# A helical minibinder against a DUF695 domain

The starting design is a 73-residue, three-helix minibinder that rests its second and third helices against a DUF695 domain-containing protein from Hymenobacteraceae.

Target sequence: MKIEKLKMELGAPEYGWLPVKLTFGDFDLQFKASDVPANPIDQLITSLRNVIKGINTEVWWHLEPEGYYFEFERISDKYRFKISFEDSDNTQRKEFFELDGDFKSVILPIYRAIVKFIAQPHNPYNWPQTNKLEAEELVGLVKEIKTT

Starting design: MARTEEEEFRELSREARRLIAELERRFGDADPAVRRQLGFYRAGLARIEEDGENPEALARLVFKLDRLRAALR

Co-folded model of the target and the binder:
Amino acid sequence: MKIEKLKMELGAPEYGWLPVKLTFGDFDLQFKASDVPANPIDQLITSLRNVIKGINTEVWWHLEPEGYYFEFERISDKYRFKISFEDSDNTQRKEFFELDGDFKSVILPIYRAIVKFIAQPHNPYNWPQTNKLEAEELVGLVKEIKTT
Amino acid sequence: MARTEEEEFRELSREARRLIAELERRFGDADPAVRRQLGFYRAGLARIEEDGENPEALARLVFKLDRLRAALR
């Protein structure tokens, strides 16, 4: 029996463009996200911290001028992850992916991608610095969950 | 000889403004997607300038503006 697993990969950024890949079974999403107007990695870190605490959140991946939205929701002890697309006319946001699961199946794969990304040195001409305090708080929160 | 960070920042800021003005003049009225994209670049420029002399952030923005100009001809 095949078990579908969420996997996120963050590539090497170049002049403010970050390659992002997300897979789940036959679903395969790839894009490059801008650091303008704001760093989406910081948004992702904040979003995971908040959704673990029960606060619904989203991340805006700006493709200039289109965008993707990663939306996170906690329902009891389960998590819902949705992806929506917004076209260049900014007239409609359309959902095209949804995944329900536990912490291990939804949050942890995304968390692992973040940790791998921030562990790498990034040239400041290629990508802005991660908010270290926010990242350390997320790491602590995840460690607490994994030990209880 | 070698430019200071402050000189580099000012030169990049002038270049970003020049590119935004050029693109707005050429495409801003006719193309709503370009107008929206330039709005984001103006906001990004304003934030970078408020945050101080970070030439790396400004270089990233200039690169994006150059790429947009090349794509639009």
């Amino acid at each position: 029996m095949k078990i579908e697993k969420l996997k996120m990969e963050l590539g090497a950024p170049e002049y403010g463009w970050l390659p992002v890949k997300l897979t789940f079974g036959d679903f395969d999403l790839q894009f490059k996200a801008s650091d303008v107007p704001a760093n989406p990695i910081d948004q992702l870190i904040t979003s995971l911290r908040n959704v673990i605490k029960g606060i619904n959140t989203e991340v805006w991946w700006h493709l200039e001028p289109e965008g993707y939205y990663f939306e996170f929701e906690r329902i009891s002890d389960k998590y819902r992850f949705k992806i929506s697309f917004e076209d260049s006319d900014n007239t409609q946001r359309k959902e095209f992916f949804e995944l329900d699961g536990d912490f291990k199946s939804v949050i942890l794969p995304i968390y692992r991608a973040i940790v791998k990304f921030i562990a790498q040195p990034h040239n400041p001409y290629n990508w802005p610095q991660t908010n270290k305090l926010e990242a350390e708080e997320l790491v602590g929160l995840v460690k607490e969950i994994k030990t209880t | 000889m070698a430019r200071t960070e402050e000189e580099e920042f000012r030169e990049l800021s002038r270049e970003a403004r020049r590119l935004i003005a050029e693109l707005e003049r050429r495409f801003g009225d006719a193309d709503p997607a370009v107008r929206r994209q330039l709005g984001f670049y103006r906001a990004g420029l304003a934030r970078i300038e408020e945050d101080g002399e970070n030439p790396e952030a400004l270089a990233r923005l200039v690169f994006k503006l150059d790429r947009l100009r090349a794509a639009l001809r």

On helix 2, Phe40 lies against the target's strand residues Trp60 and His62, while Gln37 and Tyr41 hydrogen-bond to target Glu64. On helix 3, Arg60 and Lys64 reach into the target's loops and pair with its Asp35.

All structures and outcomes here reflect a model's prediction of the interface, with nothing measured in a lab. Every mutation is in the binder. Each variant is built on and compared with the reference, the best design so far, and its mutations carry forward only if it becomes the new reference.

## Across the two binding helices

What happens with lysine in place of both Arg36 and Ala59?

Prediction: The variant is level with the reference by the score. Lys36 keeps the arginine's hydrogen bond to target Asn90, so either long, basic side chain seems to serve. Lys59 adds a hydrogen bond to target Tyr125, to no evident benefit.

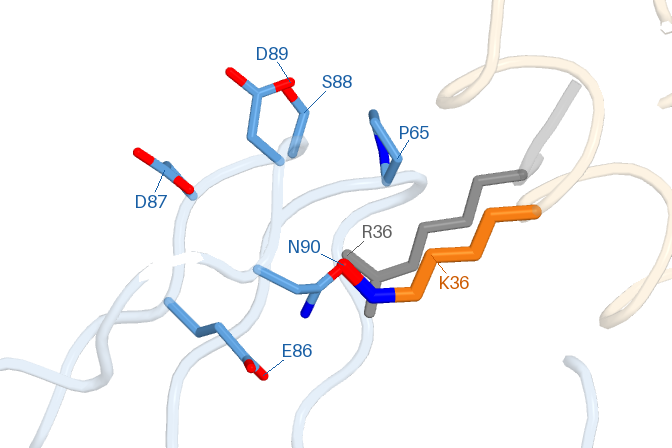
Lysine in place of Arg36 near target Ser88, Asp89 and Asn90, with the old side chain gray, the new one orange and the target's residues blue. Throughout, dashed lines are the polar contacts of just the one model drawn; the description keeps to bonds found in a majority of the models.

What about methionine in place of Arg36, histidine in place of Tyr41, lysine in place of Arg60 and isoleucine in place of Lys64?

Prediction: Binding is predicted to diminish sharply, and the model cannot place the binder reliably. In the reference, Arg60 lies against target Tyr15 and the loop from Tyr125 to Pro128, while Lys64 forms salt bridges with target Asp35 and Glu64. Isoleucine cannot make those bridges, though any of the four mutations could contribute.

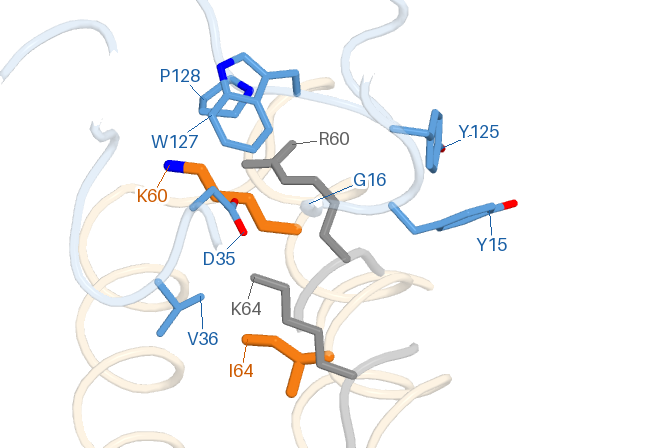
Lysine in place of Arg60 and isoleucine in place of Lys64, laid onto the reference pose near target Tyr15, Asp35 and Trp127.

How does the binder fare with histidine in place of Phe40, tyrosine in place of Pro55, lysine in place of Arg60 and glutamine in place of Phe63?

Prediction: It is far inferior by the score, with no dependable binding arrangement. The two phenylalanines had covered aromatic target residues, while Pro55 had no stable contact. Lysine keeps the charge of Arg60 but lacks its flat guanidinium group, which suits aromatic neighbors. That makes it a suspect shared with the previous variant.

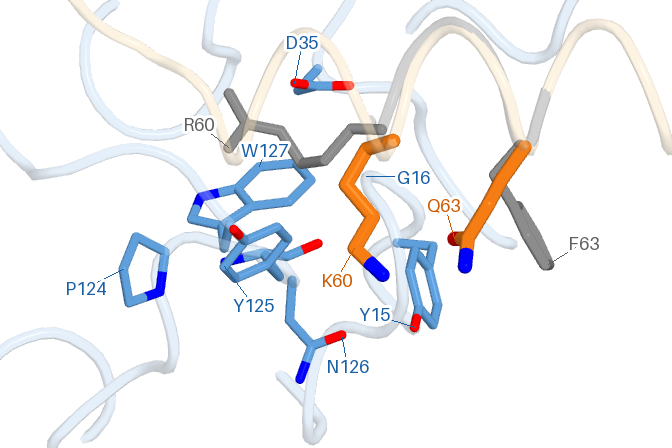
Lysine in place of Arg60 and glutamine in place of Phe63, laid onto the reference pose near target Tyr15, Asp35 and Tyr125.

## Around the target's Glu64 and Tyr125 loops

Does arginine in place of Gln37 make a difference?

Prediction: Modelled binding is essentially unchanged. A hydrogen bond to the backbone of target Glu64 gives way to a salt bridge with its side chain, apparently an even trade.

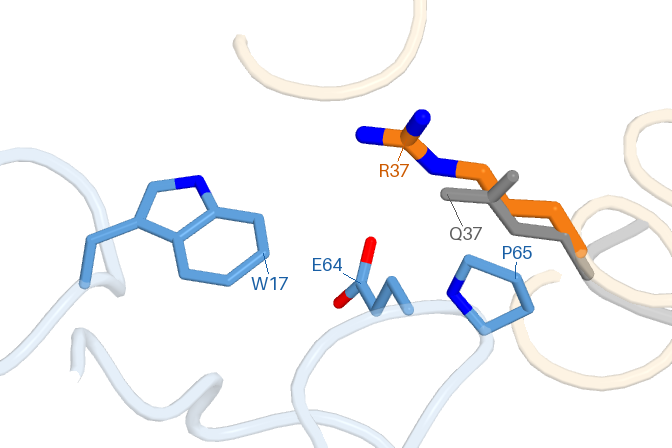
Arginine in place of Gln37, beside target Glu64 and Pro65.

What does proline in place of Glu56 do?

Prediction: It is predicted to boost binding, and this variant becomes the reference. Like the glutamate, Pro56 lies against target Pro124 and Tyr125, and binder Phe40 now also reaches target Pro37. Proline is well tolerated in the first turn of a helix, and its nonpolar ring may suit those two target rings better than a charged side chain.

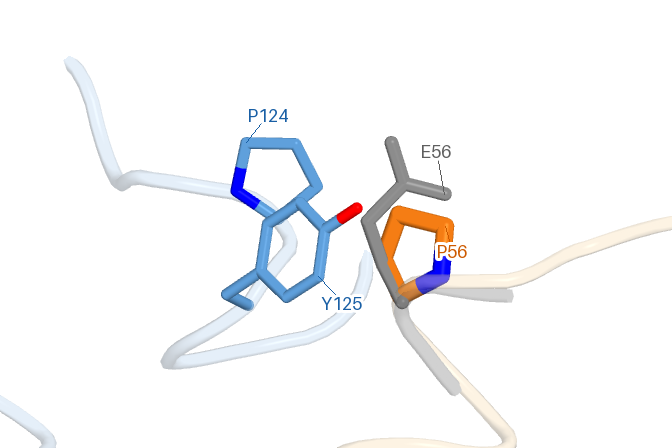
Proline in place of Glu56, beside target Pro124 and Tyr125.

What follows from arginine in place of Gln37 and glutamate in place of Phe40?

Prediction: By the score, the variant is inferior. Arg37 hydrogen-bonds to the backbone of target Glu64, where the glutamine now bonded to target His62. Glu40 keeps the contact with His62 but loses target Pro37 and Trp60. Since Arg37 alone was neutral earlier, the likelier cause is a charge replacing a ring on this largely nonpolar patch.

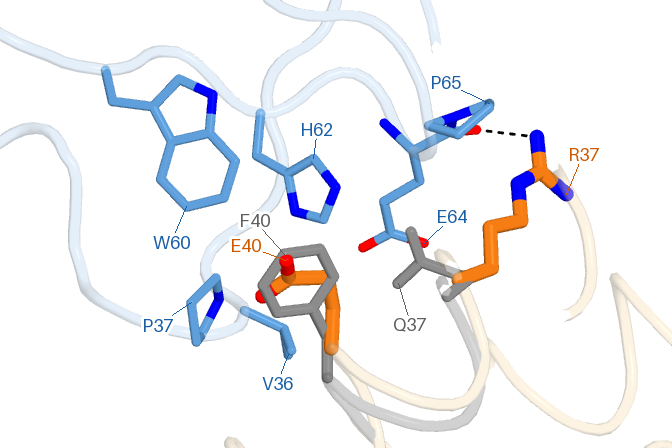
Glutamate in place of Phe40 and arginine in place of Gln37, near target Pro37, Trp60, His62 and Glu64.

And arginine in place of both Ala33 and Gln37, with histidine in place of Phe63 and threonine in place of Arg67?

Prediction: This combination is superior by the score and becomes the reference. Ala33 only grazed target Pro65 and Ser88, whereas Arg33 lies along both and pairs with target Glu66. Arg37 pairs with target Glu64. His63 keeps the contact with target Tyr15, and Thr67 gives up a faint one with target Trp17. Matching two arginines to an acidic loop is a plausible explanation, though no mutation can be credited separately.

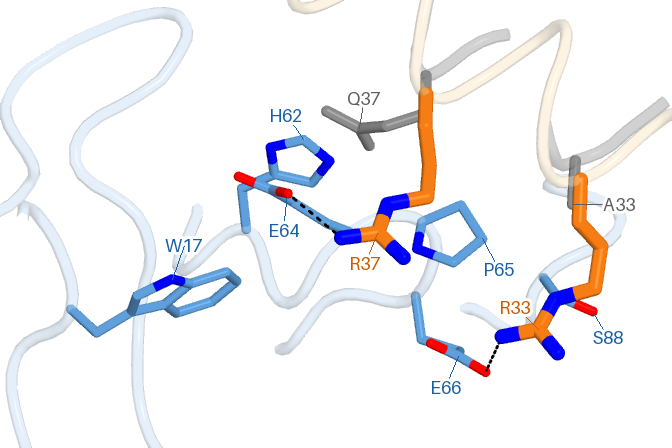
Arginine in place of Ala33 and Gln37, near target Glu64, Pro65, Glu66 and Ser88.

What comes of lysine in place of Arg36 and glutamate in place of Arg60?

Prediction: The pair is expected to diminish binding greatly, leaving the binder's placement uncertain. Lys36 was tolerated earlier, which points to position 60. There, glutamate would face target Asp35 with a like charge, and it cannot reproduce arginine's hydrogen bond to the backbone of target Pro124.

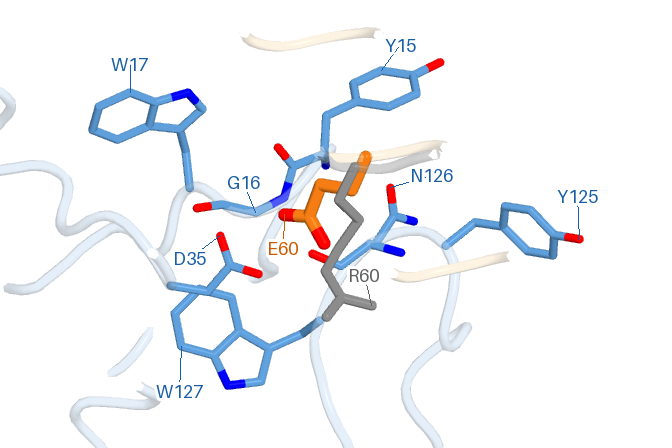
Glutamate in place of Arg60, laid onto the reference pose near target Tyr15, Asp35 and Trp127.

## Helix 2 and its neighbors

What is the effect of tyrosine in place of Phe40 and glutamate in place of Ala71?

Prediction: A boost in binding is predicted, and both mutations enter the reference. Tyr40 keeps an aromatic ring against target Trp60 and His62 and extends to target Pro65. Position 71 has no stable target contact before or after, so the tyrosine is the more likely contributor.

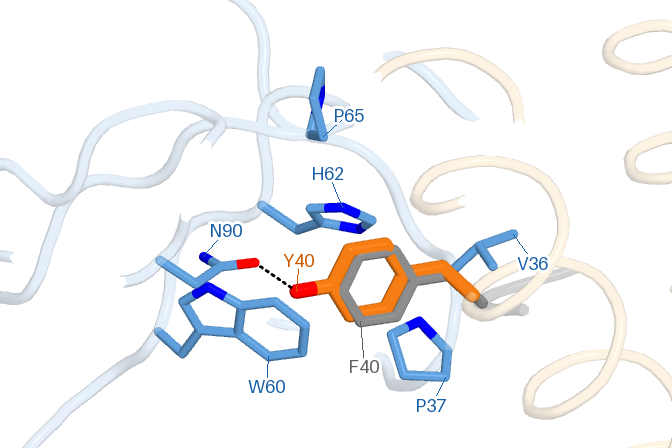
Tyrosine in place of Phe40, near target Trp60, His62 and Pro65.

How about proline in place of Arg33 and tryptophan in place of Tyr41?

Prediction: The variant is greatly inferior by the score. Pro33 loses the arginine's hold on target Pro65, Glu66 and Ser88. Trp41 still touches target Val36 and Glu64 but lacks tyrosine's hydrogen bond to the latter, and binder Lys64 loses its salt bridge to that same glutamate. The acidic loop seems to be left short of polar partners.

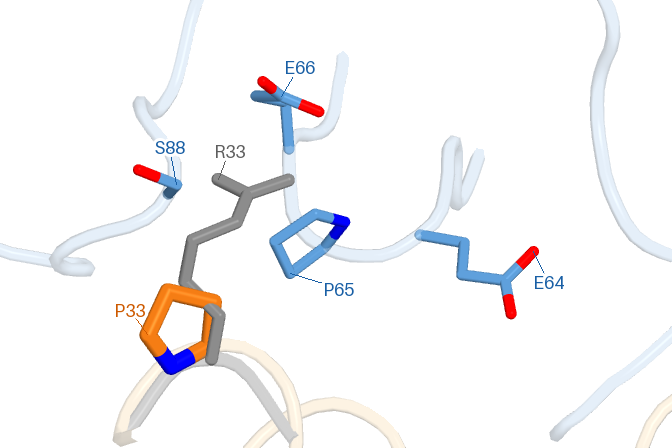
Proline in place of Arg33, near target Pro65, Glu66 and Ser88.

What results from glycine in place of Ala43 and glutamine in place of Ala59?

Prediction: Together they are predicted to diminish binding. Gly43 loses a marginal contact with target Pro37, while Gln59 still lies against target Tyr125. Such small contact changes explain little, although glycine may loosen helix 2.

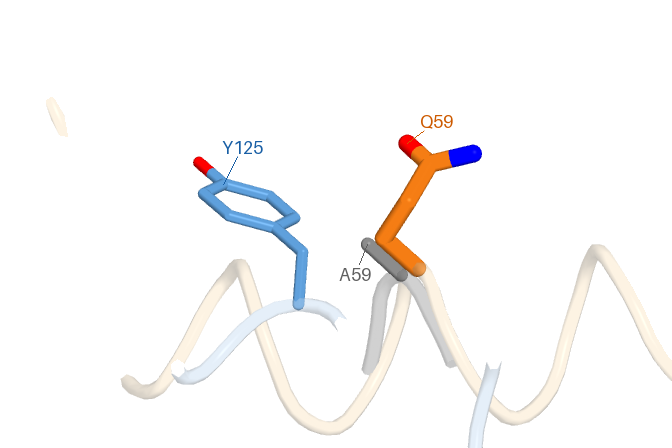
Glutamine in place of Ala59, beside target Tyr125.

## Helix 3 at the aromatic loops

What happens with methionine in place of Pro56 and phenylalanine in place of Arg60?

Prediction: The result is far inferior by the score, and no trustworthy complex emerges. Phenylalanine offers a flat surface but cannot pair with target Asp35 or hydrogen-bond to the backbone of target Pro124. Removing the favorable Pro56 may add to the loss.

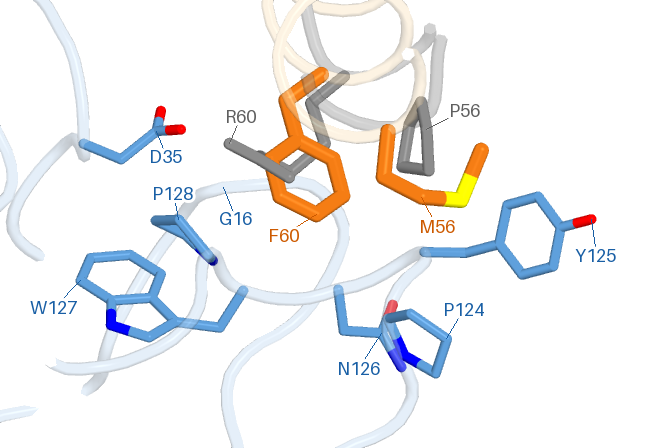
Phenylalanine in place of Arg60 and methionine in place of Pro56, near target Asp35, Pro124, Tyr125 and Trp127.

Does arginine in place of His63 matter?

Prediction: The score hardly distinguishes the variant from the reference. Both side chains lie against target Tyr15, as phenylalanine did, suggesting that several flat groups can cover this ring.

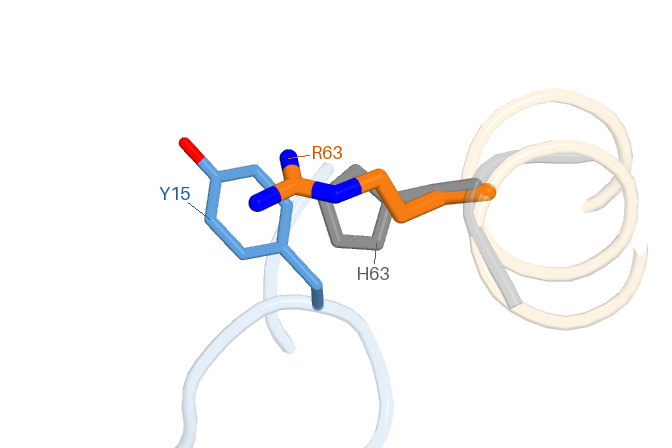
Arginine in place of His63, beside target Tyr15.

## Along helix 2 and away from the target

What about lysine in place of Arg36 and isoleucine in place of Ala43?

Prediction: Superior by the score, this variant becomes the reference. Lys36 stays against target Pro65 but drops a hydrogen bond to the backbone of target Ser88. Ile43 settles onto target Pro37, which alanine only brushed, and binder Tyr40 joins it there. Fuller nonpolar cover of that proline is the probable gain, though it is not tested alone.

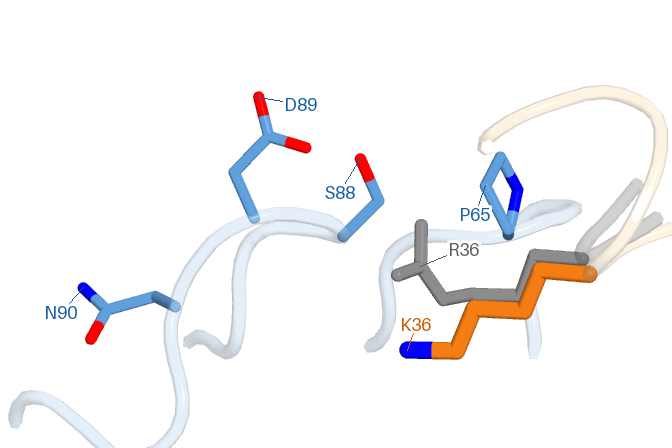
Lysine in place of Arg36, near target Pro65, Ser88 and Asn90.

What does asparagine in place of Asp51 change?

Prediction: Expected binding stays about the same. Neither residue keeps in contact with the target, so removing the charge appears to matter little.

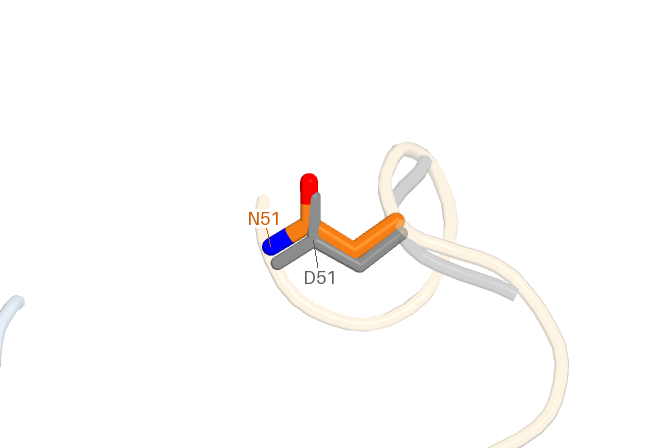
Asparagine in place of Asp51, with no target residue near enough to show.

How does the design respond to glutamate in place of Arg37 and leucine in place of Arg47?

Prediction: Binding is expected to diminish. Glu37 sets a negative charge beside target Glu64, which loses its salt bridges with binder positions 37 and 64 and its hydrogen bond with binder Tyr41. Leu47 cannot keep arginine's hydrogen bond to the backbone of target Pro37. New contacts from binder Tyr40 and Leu61 apparently do not compensate.

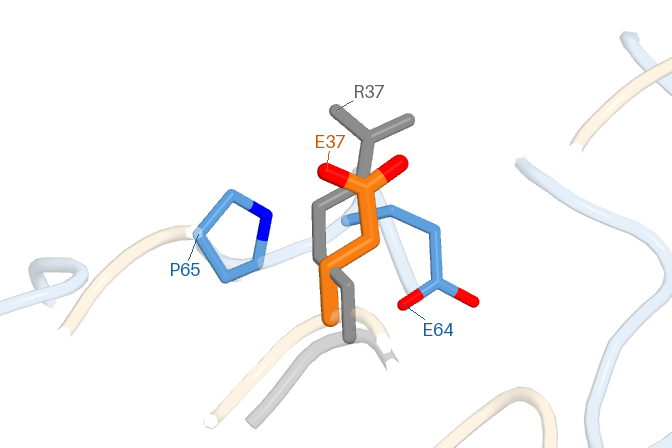
Glutamate in place of Arg37, beside target Glu64 and Pro65.

What follows from alanine in place of Arg33 and methionine in place of Ile48?

Prediction: The score marks this variant as inferior. Ala33 gives up the salt bridge with target Glu66 and scarcely reaches target Pro65, while Met48 adds only a glancing contact with target Val36. This supports a role for Arg33, although the methionine may share responsibility.

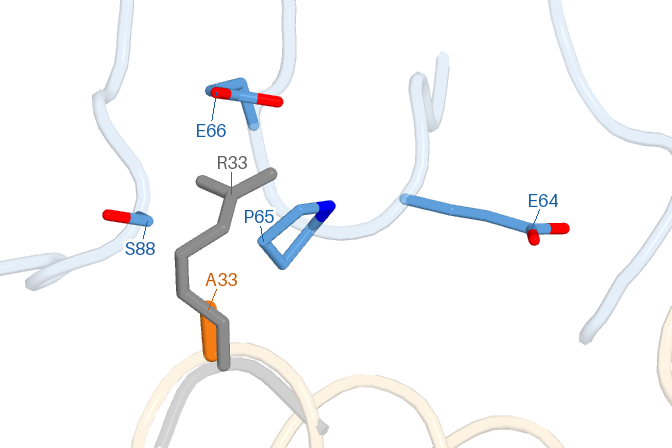
Alanine in place of Arg33, near target Pro65, Glu66 and Ser88.

Does alanine in place of Ser13 have an effect?

Prediction: The variant is on a par with the reference by the score. Position 13 sits on helix 1 and makes no lasting target contact with either side chain.

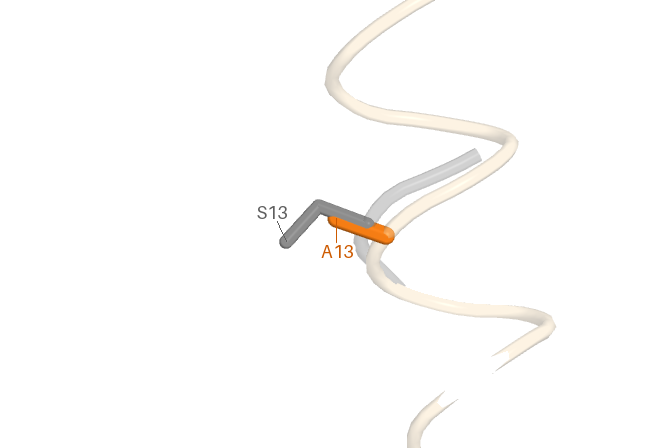
Alanine in place of Ser13, with no target residue close enough to draw.

## What this target wants from a binder

The best design is the reference that gained Lys36 and Ile43, and it also carries Arg33, Arg37, Tyr40, Pro56, His63, Thr67 and Glu71. It is far superior to the start by the score, and its interface is predicted with confidence.

Final design: MARTEEEEFRELSREARRLIAELERRFGDADPRVRKRLGYYRIGLARIEEDGENPPALARLVHKLDTLRAELR

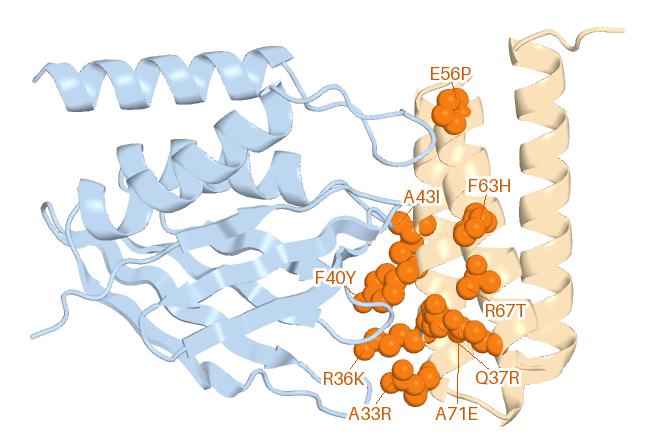
The whole final complex, with the target pale blue, the binder pale orange and side chains that differ from the start as orange spheres.

On helix 3, the predictions favor keeping Arg60, which combines a positive charge for target Asp35 with a flat group among aromatic residues. Every variant replacing it fares far worse, though none changes it alone. They also favor proline at 56 and retaining Lys64 between target Asp35 and Glu64. Position 63 is more permissive.

On helix 2, they favor arginines at 33 and 37 facing target Glu66 and Glu64, with Tyr41 and Arg47 supplying hydrogen bonds. Position 36 accepts lysine or arginine. The target patch of Pro37, Trp60 and His62 appears best served by an aromatic ring at binder position 40 and a larger nonpolar side chain at 43.

Most of this evidence comes from combined mutations, but it argues against acidic residues at binder positions 37, 40 and 60, short side chains at 33, glycine at 43, and swaps that leave the target's acidic residues without their polar partners.